Target, a DUF3617 family protein from Rhodobacterales: MRRTMSCLLMCLLASPAFAGPFDGRWELDPASCGAVYSEARVAIADDRIGFVESACRLTNPTAIRGMDSAVLYDMECSGEGMMECSGEGMTWSERILLARDGEAGLLIYSRGFASRRQRCPES

Starting binder, a nanobody (VHH): QLQLVESGGGLVQAGGSMRLSCAASRNIIAFNVGWHRQAPGKQRELVAKIVEDQTKYADSVKGRFTISRDNTKNTVYLQMNSLKVEDTAVYYCAAYLPILGITYWGQGTQVTVSS

Structure prediction before any mutation:
């Protein structure tokens, strides 16, 4: 039995109300906020952060002196190795820095790469 | 900003071997990298990938194909042994990093296995 798109959709659709500083649905281009699929979508709820083909947990939050809008985390991820959401995937860990850039911006840094996302409105 | 160029494809007899290369235009050590293939009339499928130090293979190629990378040359390889006619496809190199939100693809290289 296969549970393909349902697994990813459930993870990405679980952002009803914002409780944490980074909670939200975030896109590179706000025009994509209504799309069914977006390769660049980032969804954050509490200690979970989701990317299009991976789901991660954020642990060990570390505040950075002088940067009140930024938190460094350990991030533990899993993702599917095949095009099916039916079982065994790959796991990995990395460090990630998340920072707010005003009310609508999210900065993401990991492994020497940085990007910025825009907040999507609540539906 | 990242270009991937595959090489090494061509015609090979069943049971033979072939090595594909994928040259990246910049350092890709932080990227998840992989090989996909698309046979005529079929959807593109994952063949092999490297995430961190972990490799994963499609069941149809396990034990016959080996993915590797040489980060000093910004190159990803696919060693294909014991080739079968069903391995005939266009093979694509891919590189992906989740925080960038973009998958980079090569143009593909044709592999044709004749019996």
């Amino acid at each position: 039995m296969r549970r393909t798109m349902s697994c990813l959709l459930m993870c990405l659709l679980a952002s009803p109300a914002f409780a944490g500083p980074f909670d939200g649905r975030w896109e590179l281009d706000p025009a994509s906020c209504g799309a069914v699929y977006s390769e660049a979508r980032v969804a954050i709820a509490d200690d979970r952060i989701g990317f299009v083909e991976s789901a991660c947990r954020l642990t060990n939050p570390t505040a950075i002196r002088g940067m009140d809008s930024a938190v460094l985390y350990d991030m533990e991820c899993s993702g599917e190795g095949m095009m099916e959401c039916s079982g065994e995937g790959m796991t990995w860990s990395e460090r990630i820095l998340l920072a707010r850039d005003g009310e609508a911006g999210l900065l993401i840094y990991s492994r020497g790469f940085a990007s910025r996302r825009q907040r999507c409105p609540e539906s | 900003q990242l270009q991937l160029v595959e090489s090494g494809g061509g015609l090979v007899q069943a049971g033979g071997s072939m090595r594909l290369s994928c040259a990246a235009s910049r350092n890709i050590i932080a990227f998840n990298v992989g090989w996909h293939r698309q046979a005529p009339g079929k959807q593109r499928e994952l063949v092999a990938k490297i995430v961190e130090d972990q490799t994963k293979y499609a069941d149809s190629v396990k034990g016959r194909f080996t993915i590797s990378r040489d980060n000093t040359k910004n190159t990803v390889y696919l060693q294909m042994n014991s080739l079968k006619v069903e391995d005939t496809a266009v093979y694509y190199c891919a590189a992906y990093l989740p925080i960038l939100g973009i998958t980079y693809w090569g143009q593909g290289t044709q592999v044709t296995v004749s019996s």

The site is a largely hydrophobic surface of target strands, including Phe51, Trp92, Ile108 and Phe113, with nearby loops supplying Glu39, Met90 and Arg111. The nanobody's CDR3 lies against the strands, CDR1 meets target Arg111 and Phe113, and CDR2 covers target Met90 and Trp92. Numbering runs sequentially along each chain and follows no antibody scheme.

All structures and effects on binding here are a prediction model's best guesses, and none has been measured. Each variant is made from and compared with the template, meaning the best design so far.

## Leucine in place of Tyr96

With leucine in place of Tyr96 in CDR3, the nanobody is predicted to bind more weakly. The tyrosine only grazes target Glu39, Phe51 and Val52, and the variant cannot be placed reliably, so the contacts explain little. The ring may help support the loop.

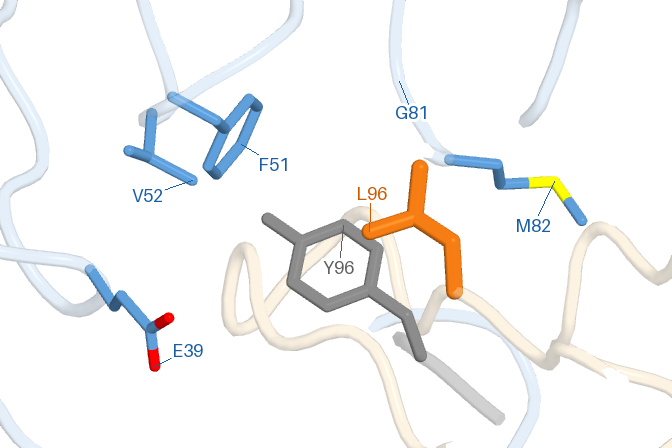
Leucine (orange) in place of Tyr96 (gray), with target Glu39, Phe51 and Val52 in blue. Only one of the repeated predictions is pictured each time, with dashes for its possible hydrogen bonds; the discussion ignores those that don't recur across predictions.

## Methionine in place of Lys49

Methionine in place of Lys49 in CDR2 makes binding less likely, by the model. The lysine lies against target Met90 and hydrogen-bonds to the backbone of target Glu80. The variant's pose is uncertain, but methionine cannot donate that bond, which is a plausible cost.

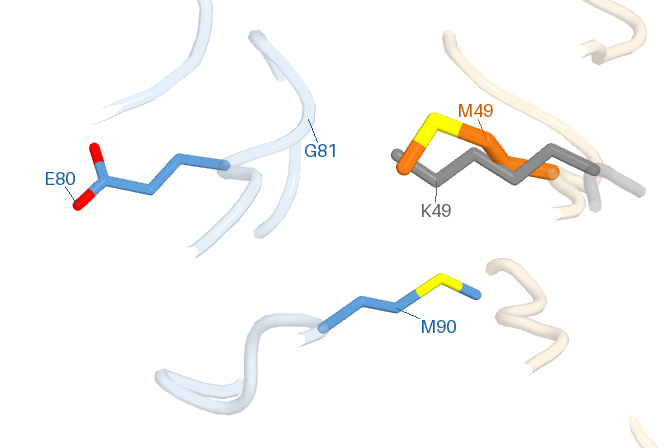
Methionine in place of Lys49, near target Glu80, Gly81 and Met90.

## Histidine in place of Ile99

The variant with histidine in place of Ile99 in CDR3 is predicted to bind more weakly. Isoleucine nestles among target Phe51, Ile108, Tyr109, Ser110 and Phe113, while its backbone hydrogen-bonds to target Ser115 and Arg117. Histidine yields no dependable complex, probably because a flat, polar ring suits this greasy pocket poorly.

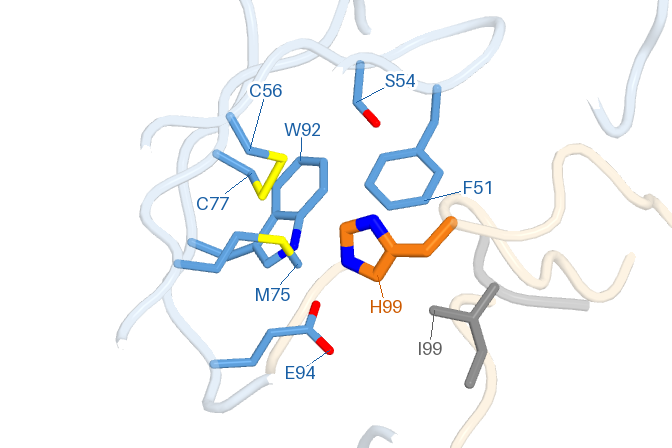
Histidine in place of Ile99, overlaid on the template's pose, with target Phe51, Met75 and Trp92.

## Leucine in place of Gln54

Leucine in place of Gln54 in CDR2 leaves predicted binding about the same, so the template stays. A hydrogen bond to the backbone of target Thr91 gives way to packing against target Met90, and binder Glu52 loses touch with target Trp92. The gain and losses may roughly cancel.

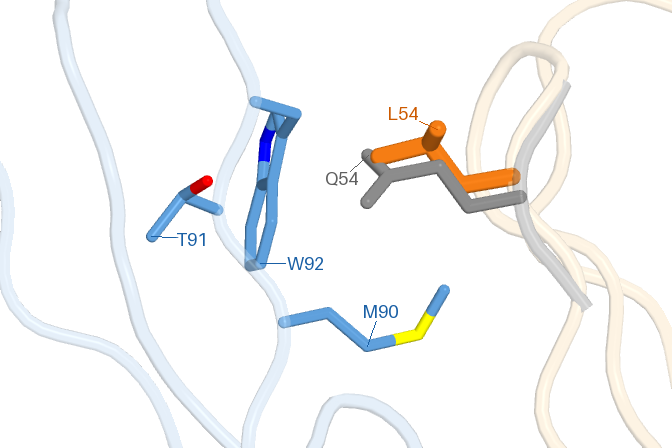
Leucine in place of Gln54, beside target Met90, Thr91 and Trp92.

## Glycine in place of Ala30

With glycine in place of Ala30 in CDR1, the nanobody is about as likely to bind, by the model, and the mutation is not kept. Alanine rests on target Arg111 and Phe113 and hydrogen-bonds to the arginine through its backbone. Glycine merely brushes that arginine, suggesting that these contacts contribute little.

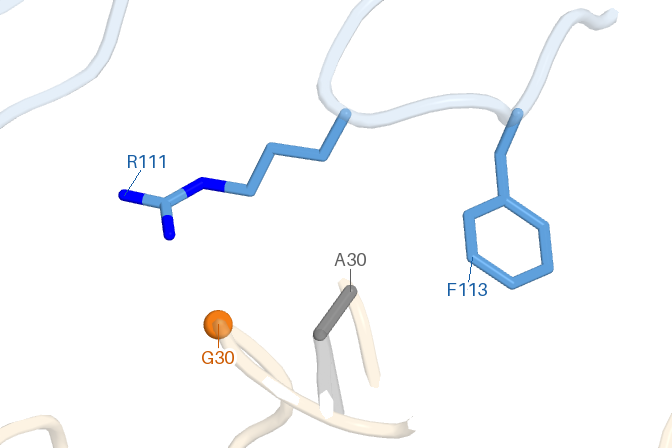
Glycine in place of Ala30, with target Arg111 and Phe113.

## Tyrosine in place of Lys49

A variant carrying tyrosine in place of Lys49 is predicted to bind about as tightly as the template, which keeps its lysine. Tyrosine preserves the bond to the target Glu80 backbone and the contact with Met90. It also reaches target Met82, though binder Ala30 slips off target Phe113. Set beside the methionine result, this suggests that a hydrogen-bond donor matters more here than a positive charge.

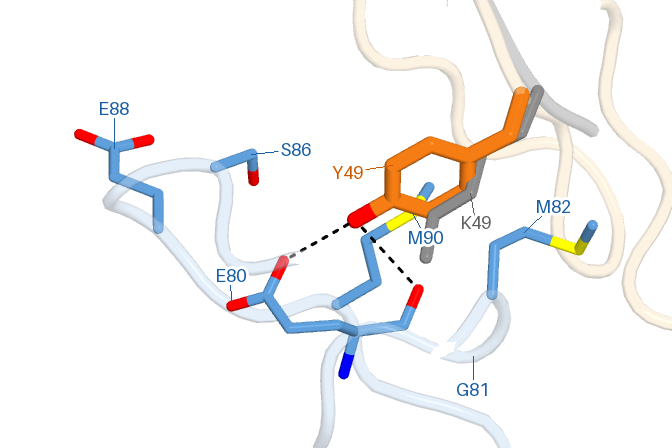
Tyrosine in place of Lys49, among target Glu80, Met82 and Met90.

## Asparagine in place of Leu100

Asparagine in place of Leu100 in CDR3 weakens predicted binding. Leucine is one of several binder side chains gathered around target Phe113. The model cannot settle on a pose for the variant, but a polar amide would presumably cover that ring less well.

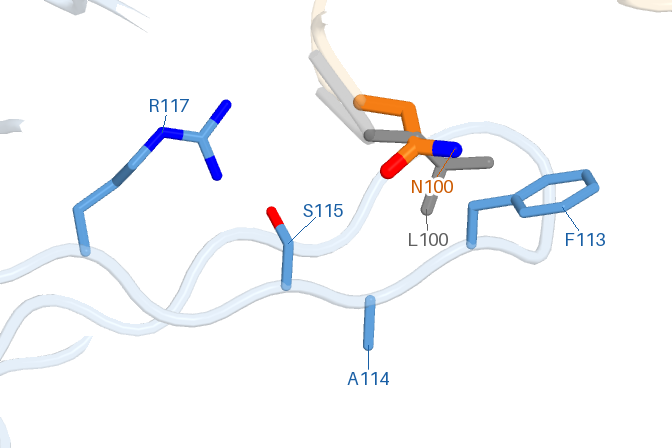
Asparagine in place of Leu100, near target Phe113, Ala114 and Ser115.

## Histidine in place of Lys56

Given histidine in place of Lys56 in CDR2, the nanobody is less likely to bind, by the model. Lysine stretches along target Met90 and hydrogen-bonds to the backbone of target Glu88. Histidine may be too short and rigid to do both, although there is no trustworthy pose to confirm this.

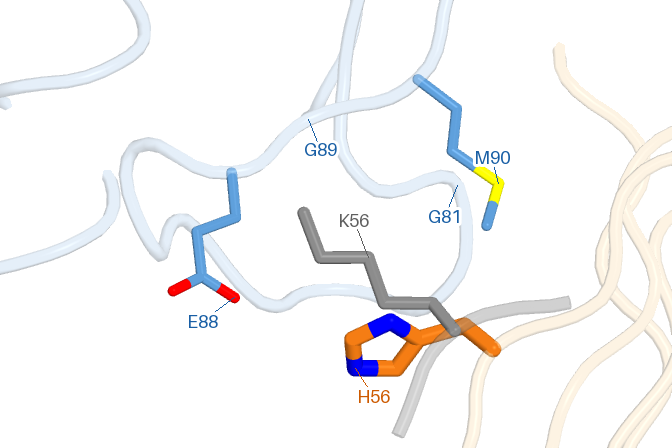
Histidine in place of Lys56, with target Glu88, Gly89 and Met90.

## Glutamine in place of Ile99

With glutamine in place of Ile99, the design is predicted to bind far more weakly. Isoleucine's fit against target Phe51, Ile108 and Phe113 is replaced by no well-defined arrangement. Burying an amide among those side chains would probably strip away its water with little in return.

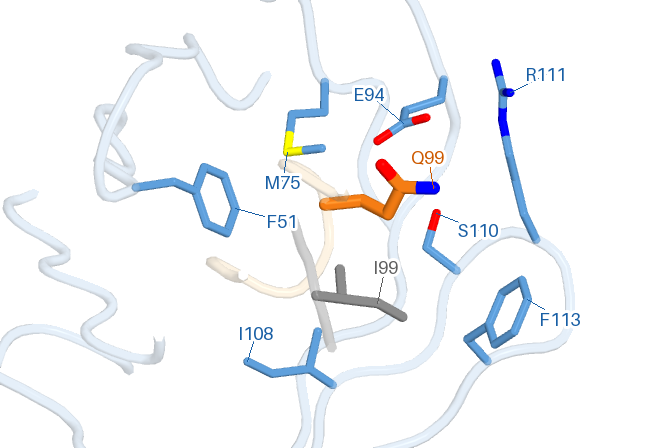
Glutamine in place of Ile99, among target Phe51, Ile108, Ser110 and Phe113.

## Histidine in place of Gly101

Histidine in place of Gly101 in CDR3 lowers the modelled likelihood of binding. Glycine makes only glancing contact with target Glu39, Ala40 and Arg117, and the variant's placement is unclear. There may be little room for a side chain, or the loop may need backbone angles that favor glycine.

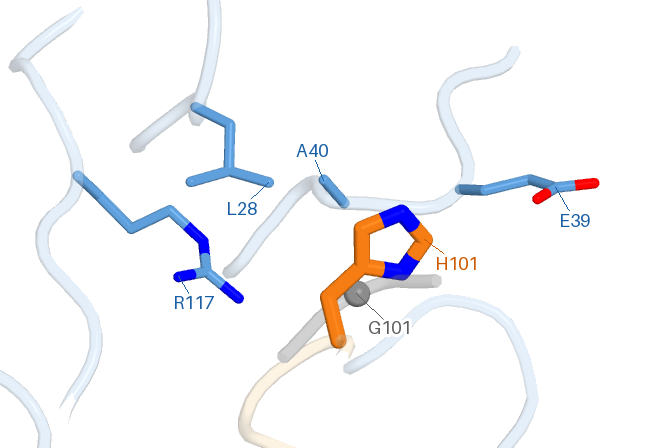
Histidine in place of Gly101, near target Glu39, Ala40 and Arg117.

## Tyrosine in place of Leu100

Putting tyrosine in place of Leu100 gives a nanobody predicted to bind more weakly. An aromatic ring could in principle take over leucine's contact with target Phe113, but no convincing complex emerges. Together with the asparagine result, this points to a preference for a medium-sized, nonpolar side chain.

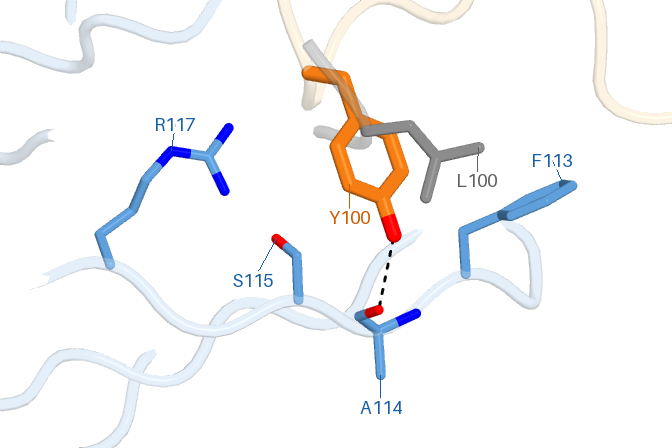
Tyrosine in place of Leu100, beside target Phe113, Ser115 and Arg117.

## Phenylalanine in place of Val51

With phenylalanine in place of Val51 in CDR2, the variant is predicted to bind more tightly and becomes the template. The ring keeps valine's contacts with target Met90 and Trp92 and extends to Arg111. Elsewhere, binder Tyr96 settles against target Glu39, while binder Glu52 parts from target Trp92. The larger side chain probably covers this patch more fully, and methionine and tryptophan are both good partners for an aromatic ring.

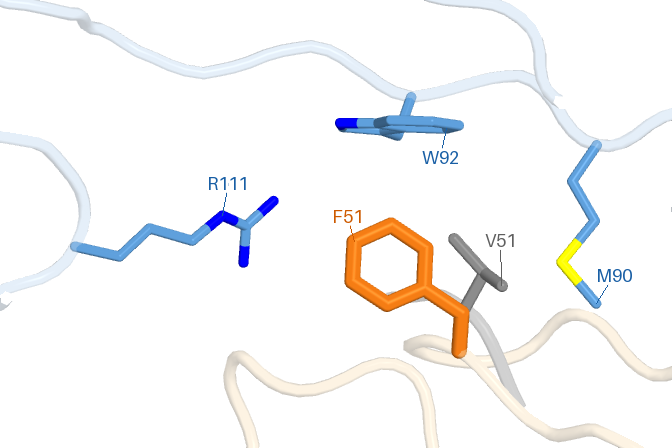
Phenylalanine in place of Val51, with target Met90, Trp92 and Arg111.

## Leucine in place of Gly101

Leucine in place of Gly101 makes the new template far less likely to bind, by the model. Where glycine skims target Glu39, Ala40 and Arg117, leucine leaves the complex unresolved. Both a polar and a nonpolar replacement fare badly, so bulk or loop geometry is the likelier problem.

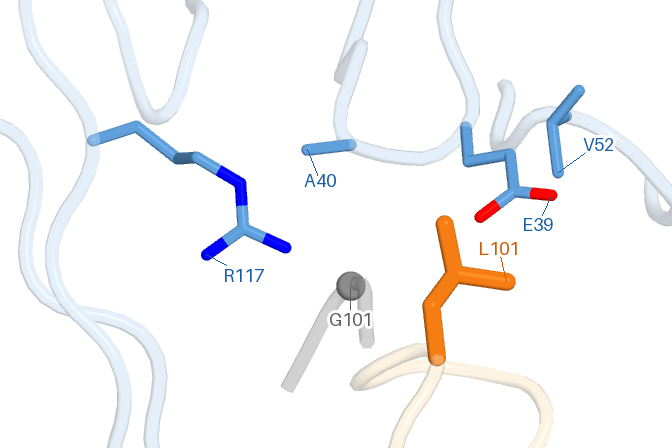
Leucine in place of Gly101, near target Glu39, Ala40, Val52 and Arg117.

## Glutamate in place of Ile102

Predicted binding is essentially unchanged by glutamate in place of Ile102 in CDR3, and the template retains isoleucine. The old side chain lightly touches target Leu28 and Glu39, and the new one just grazes Glu39. Tolerance of an acid near another acid suggests a position largely exposed to solvent.

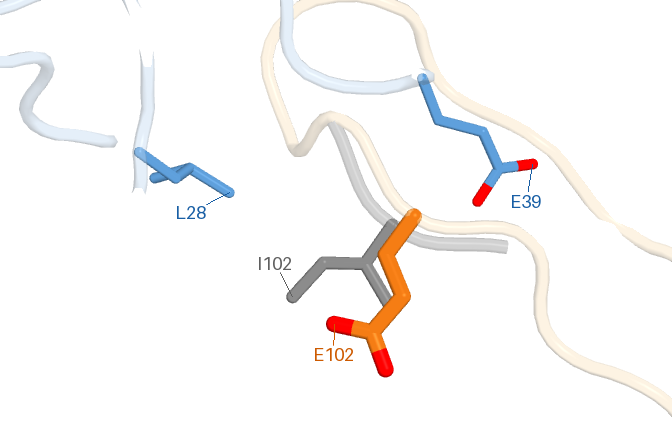
Glutamate in place of Ile102, with target Leu28 and Glu39.

## Tyrosine in place of Glu52

The variant with tyrosine in place of Glu52 in CDR2 is more likely to bind, by the model, so this mutation joins binder Phe51 in the template. Glutamate's salt bridge with target Arg111 becomes a hydrogen bond, and the new ring leans on target Trp92. Binder Ala30 stops packing against that arginine. Aromatic contact seems to be worth more here than the charge pair.

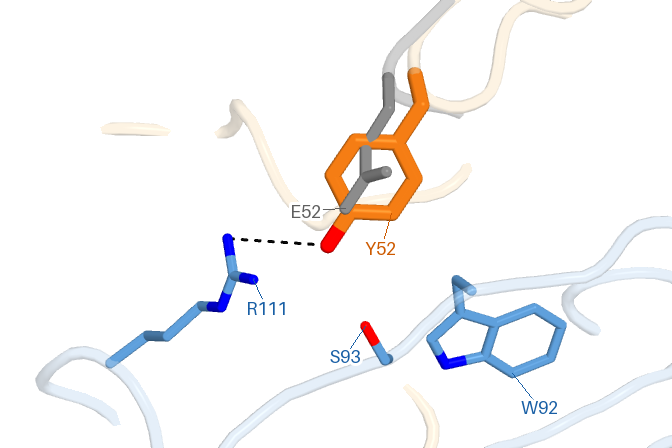
Tyrosine in place of Glu52, beside target Trp92, Ser93 and Arg111.

## Aspartate in place of Ile99

With aspartate in place of Ile99, the nanobody is predicted to bind much more weakly. No reliable pose is found. Keeping the old one would push a charge into the space isoleucine fills between target Phe51, Ile108 and Phe113, presumably at a heavy desolvation cost.

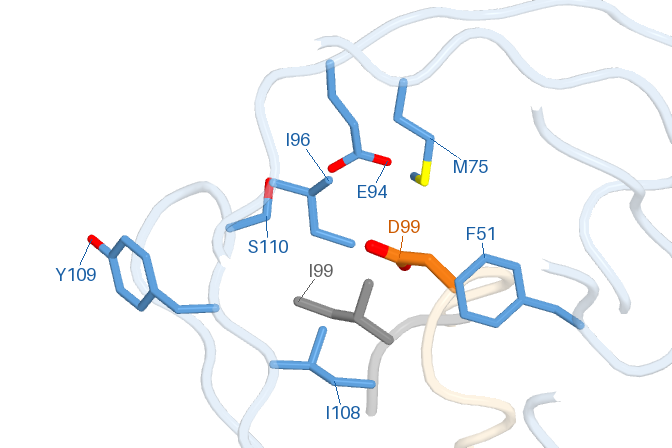
Aspartate in place of Ile99, overlaid on the template's pose, with target Phe51, Ile96 and Ile108.

## Proline in place of Ile99

Proline in place of Ile99 makes binding far less likely, by the model. Proline still touches target Phe51 and Ser110, adds Ile96 and keeps the backbone bond to Arg117. However, it loses target Ile108, Tyr109 and Phe113, along with the bond to Ser115. A neighboring backbone bond to target Arg117 shifts from binder Pro98 to Leu100, and binder Ala30 regains target Arg111.

Being nonpolar is apparently not enough at this position. Proline has less reach than isoleucine and lacks a backbone NH, which could account for both kinds of loss.

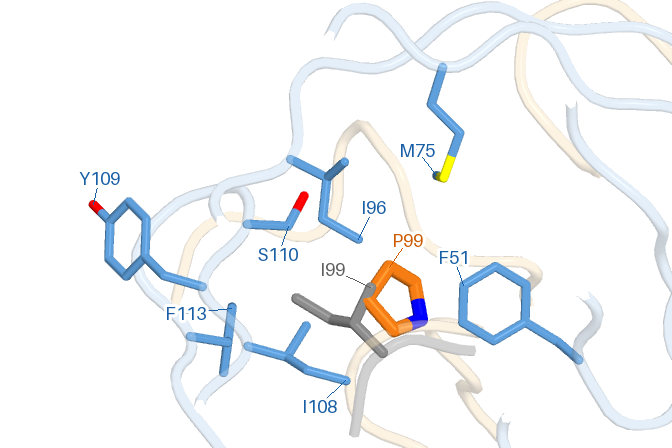
Proline in place of Ile99, among target Phe51, Ile96, Ile108 and Ser110.

## Histidine in place of Pro98

With histidine in place of Pro98 in CDR3, the variant is predicted to bind more tightly and becomes the template. Histidine retains proline's contact with target Phe51 and its backbone bond to Arg117, and adds a hydrogen bond to target Glu94. Next door, binder Ile99 trades target Phe51 and Tyr109 for Ile96. A ring that can both pack and donate a hydrogen bond seems well matched to this spot, though freeing the backbone from proline may also help.

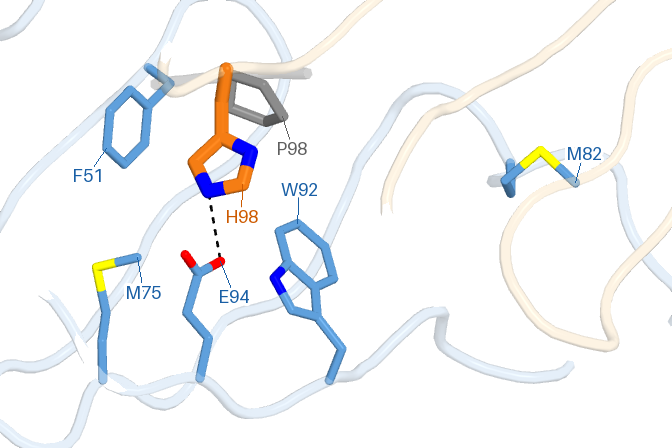
Histidine in place of Pro98, with target Phe51, Trp92 and Glu94.

## The resulting design

Best design overall: QLQLVESGGGLVQAGGSMRLSCAASRNIIAFNVGWHRQAPGKQRELVAKIFYDQTKYADSVKGRFTISRDNTKNTVYLQMNSLKVEDTAVYYCAAYLHILGITYWGQGTQVTVSS

It carries phenylalanine in place of Val51, tyrosine in place of Glu52 and histidine in place of Pro98. It is predicted to bind far more tightly than the starting nanobody, and the model is confident in the interface.

Some contacts differ in this complex. Binder Lys49 bonds to the backbone of target Gly81, and binder Lys56 forms a salt bridge with target Glu84. Binder Phe51 and Tyr52 stay on target Trp92 but no longer engage Arg111, so their packing on the tryptophan looks like the more dependable feature.

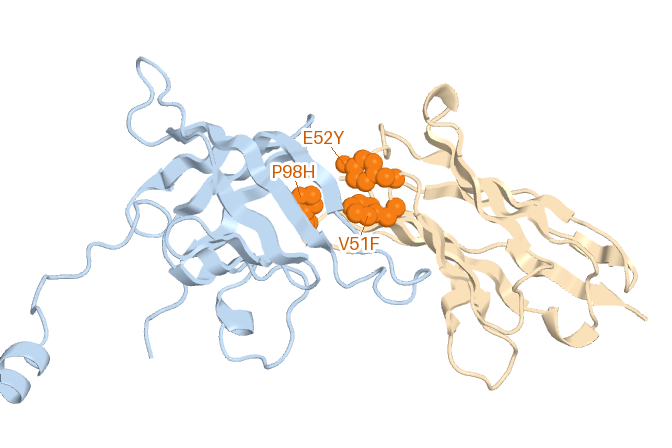
The whole final complex, with the target pale blue, the binder pale orange and its mutated side chains Phe51, Tyr52 and His98 as orange spheres.

## What this target wants

The predictions favor a CDR3 anchored by Ile99, with its branched hydrocarbon against target Ile96, Ile108 and Phe113 and its backbone bonded to target Ser115 and Arg117. Around that anchor they prefer binder Tyr96, a histidine at 98 to reach target Glu94, leucine at 100 against target Phe113, and glycine at 101.

In CDR2, they favor aromatic rings at 51 and 52 over the target's Met90 and Trp92 patch, a long hydrogen-bond donor such as lysine or tyrosine at 49, and lysine over histidine at 56. Binder positions 30, 54 and 102 look more forgiving, each on the evidence of one mutation. Above all, the predictions argue against polar residues, charge or proline at binder position 99, and against a bulky side chain at 101.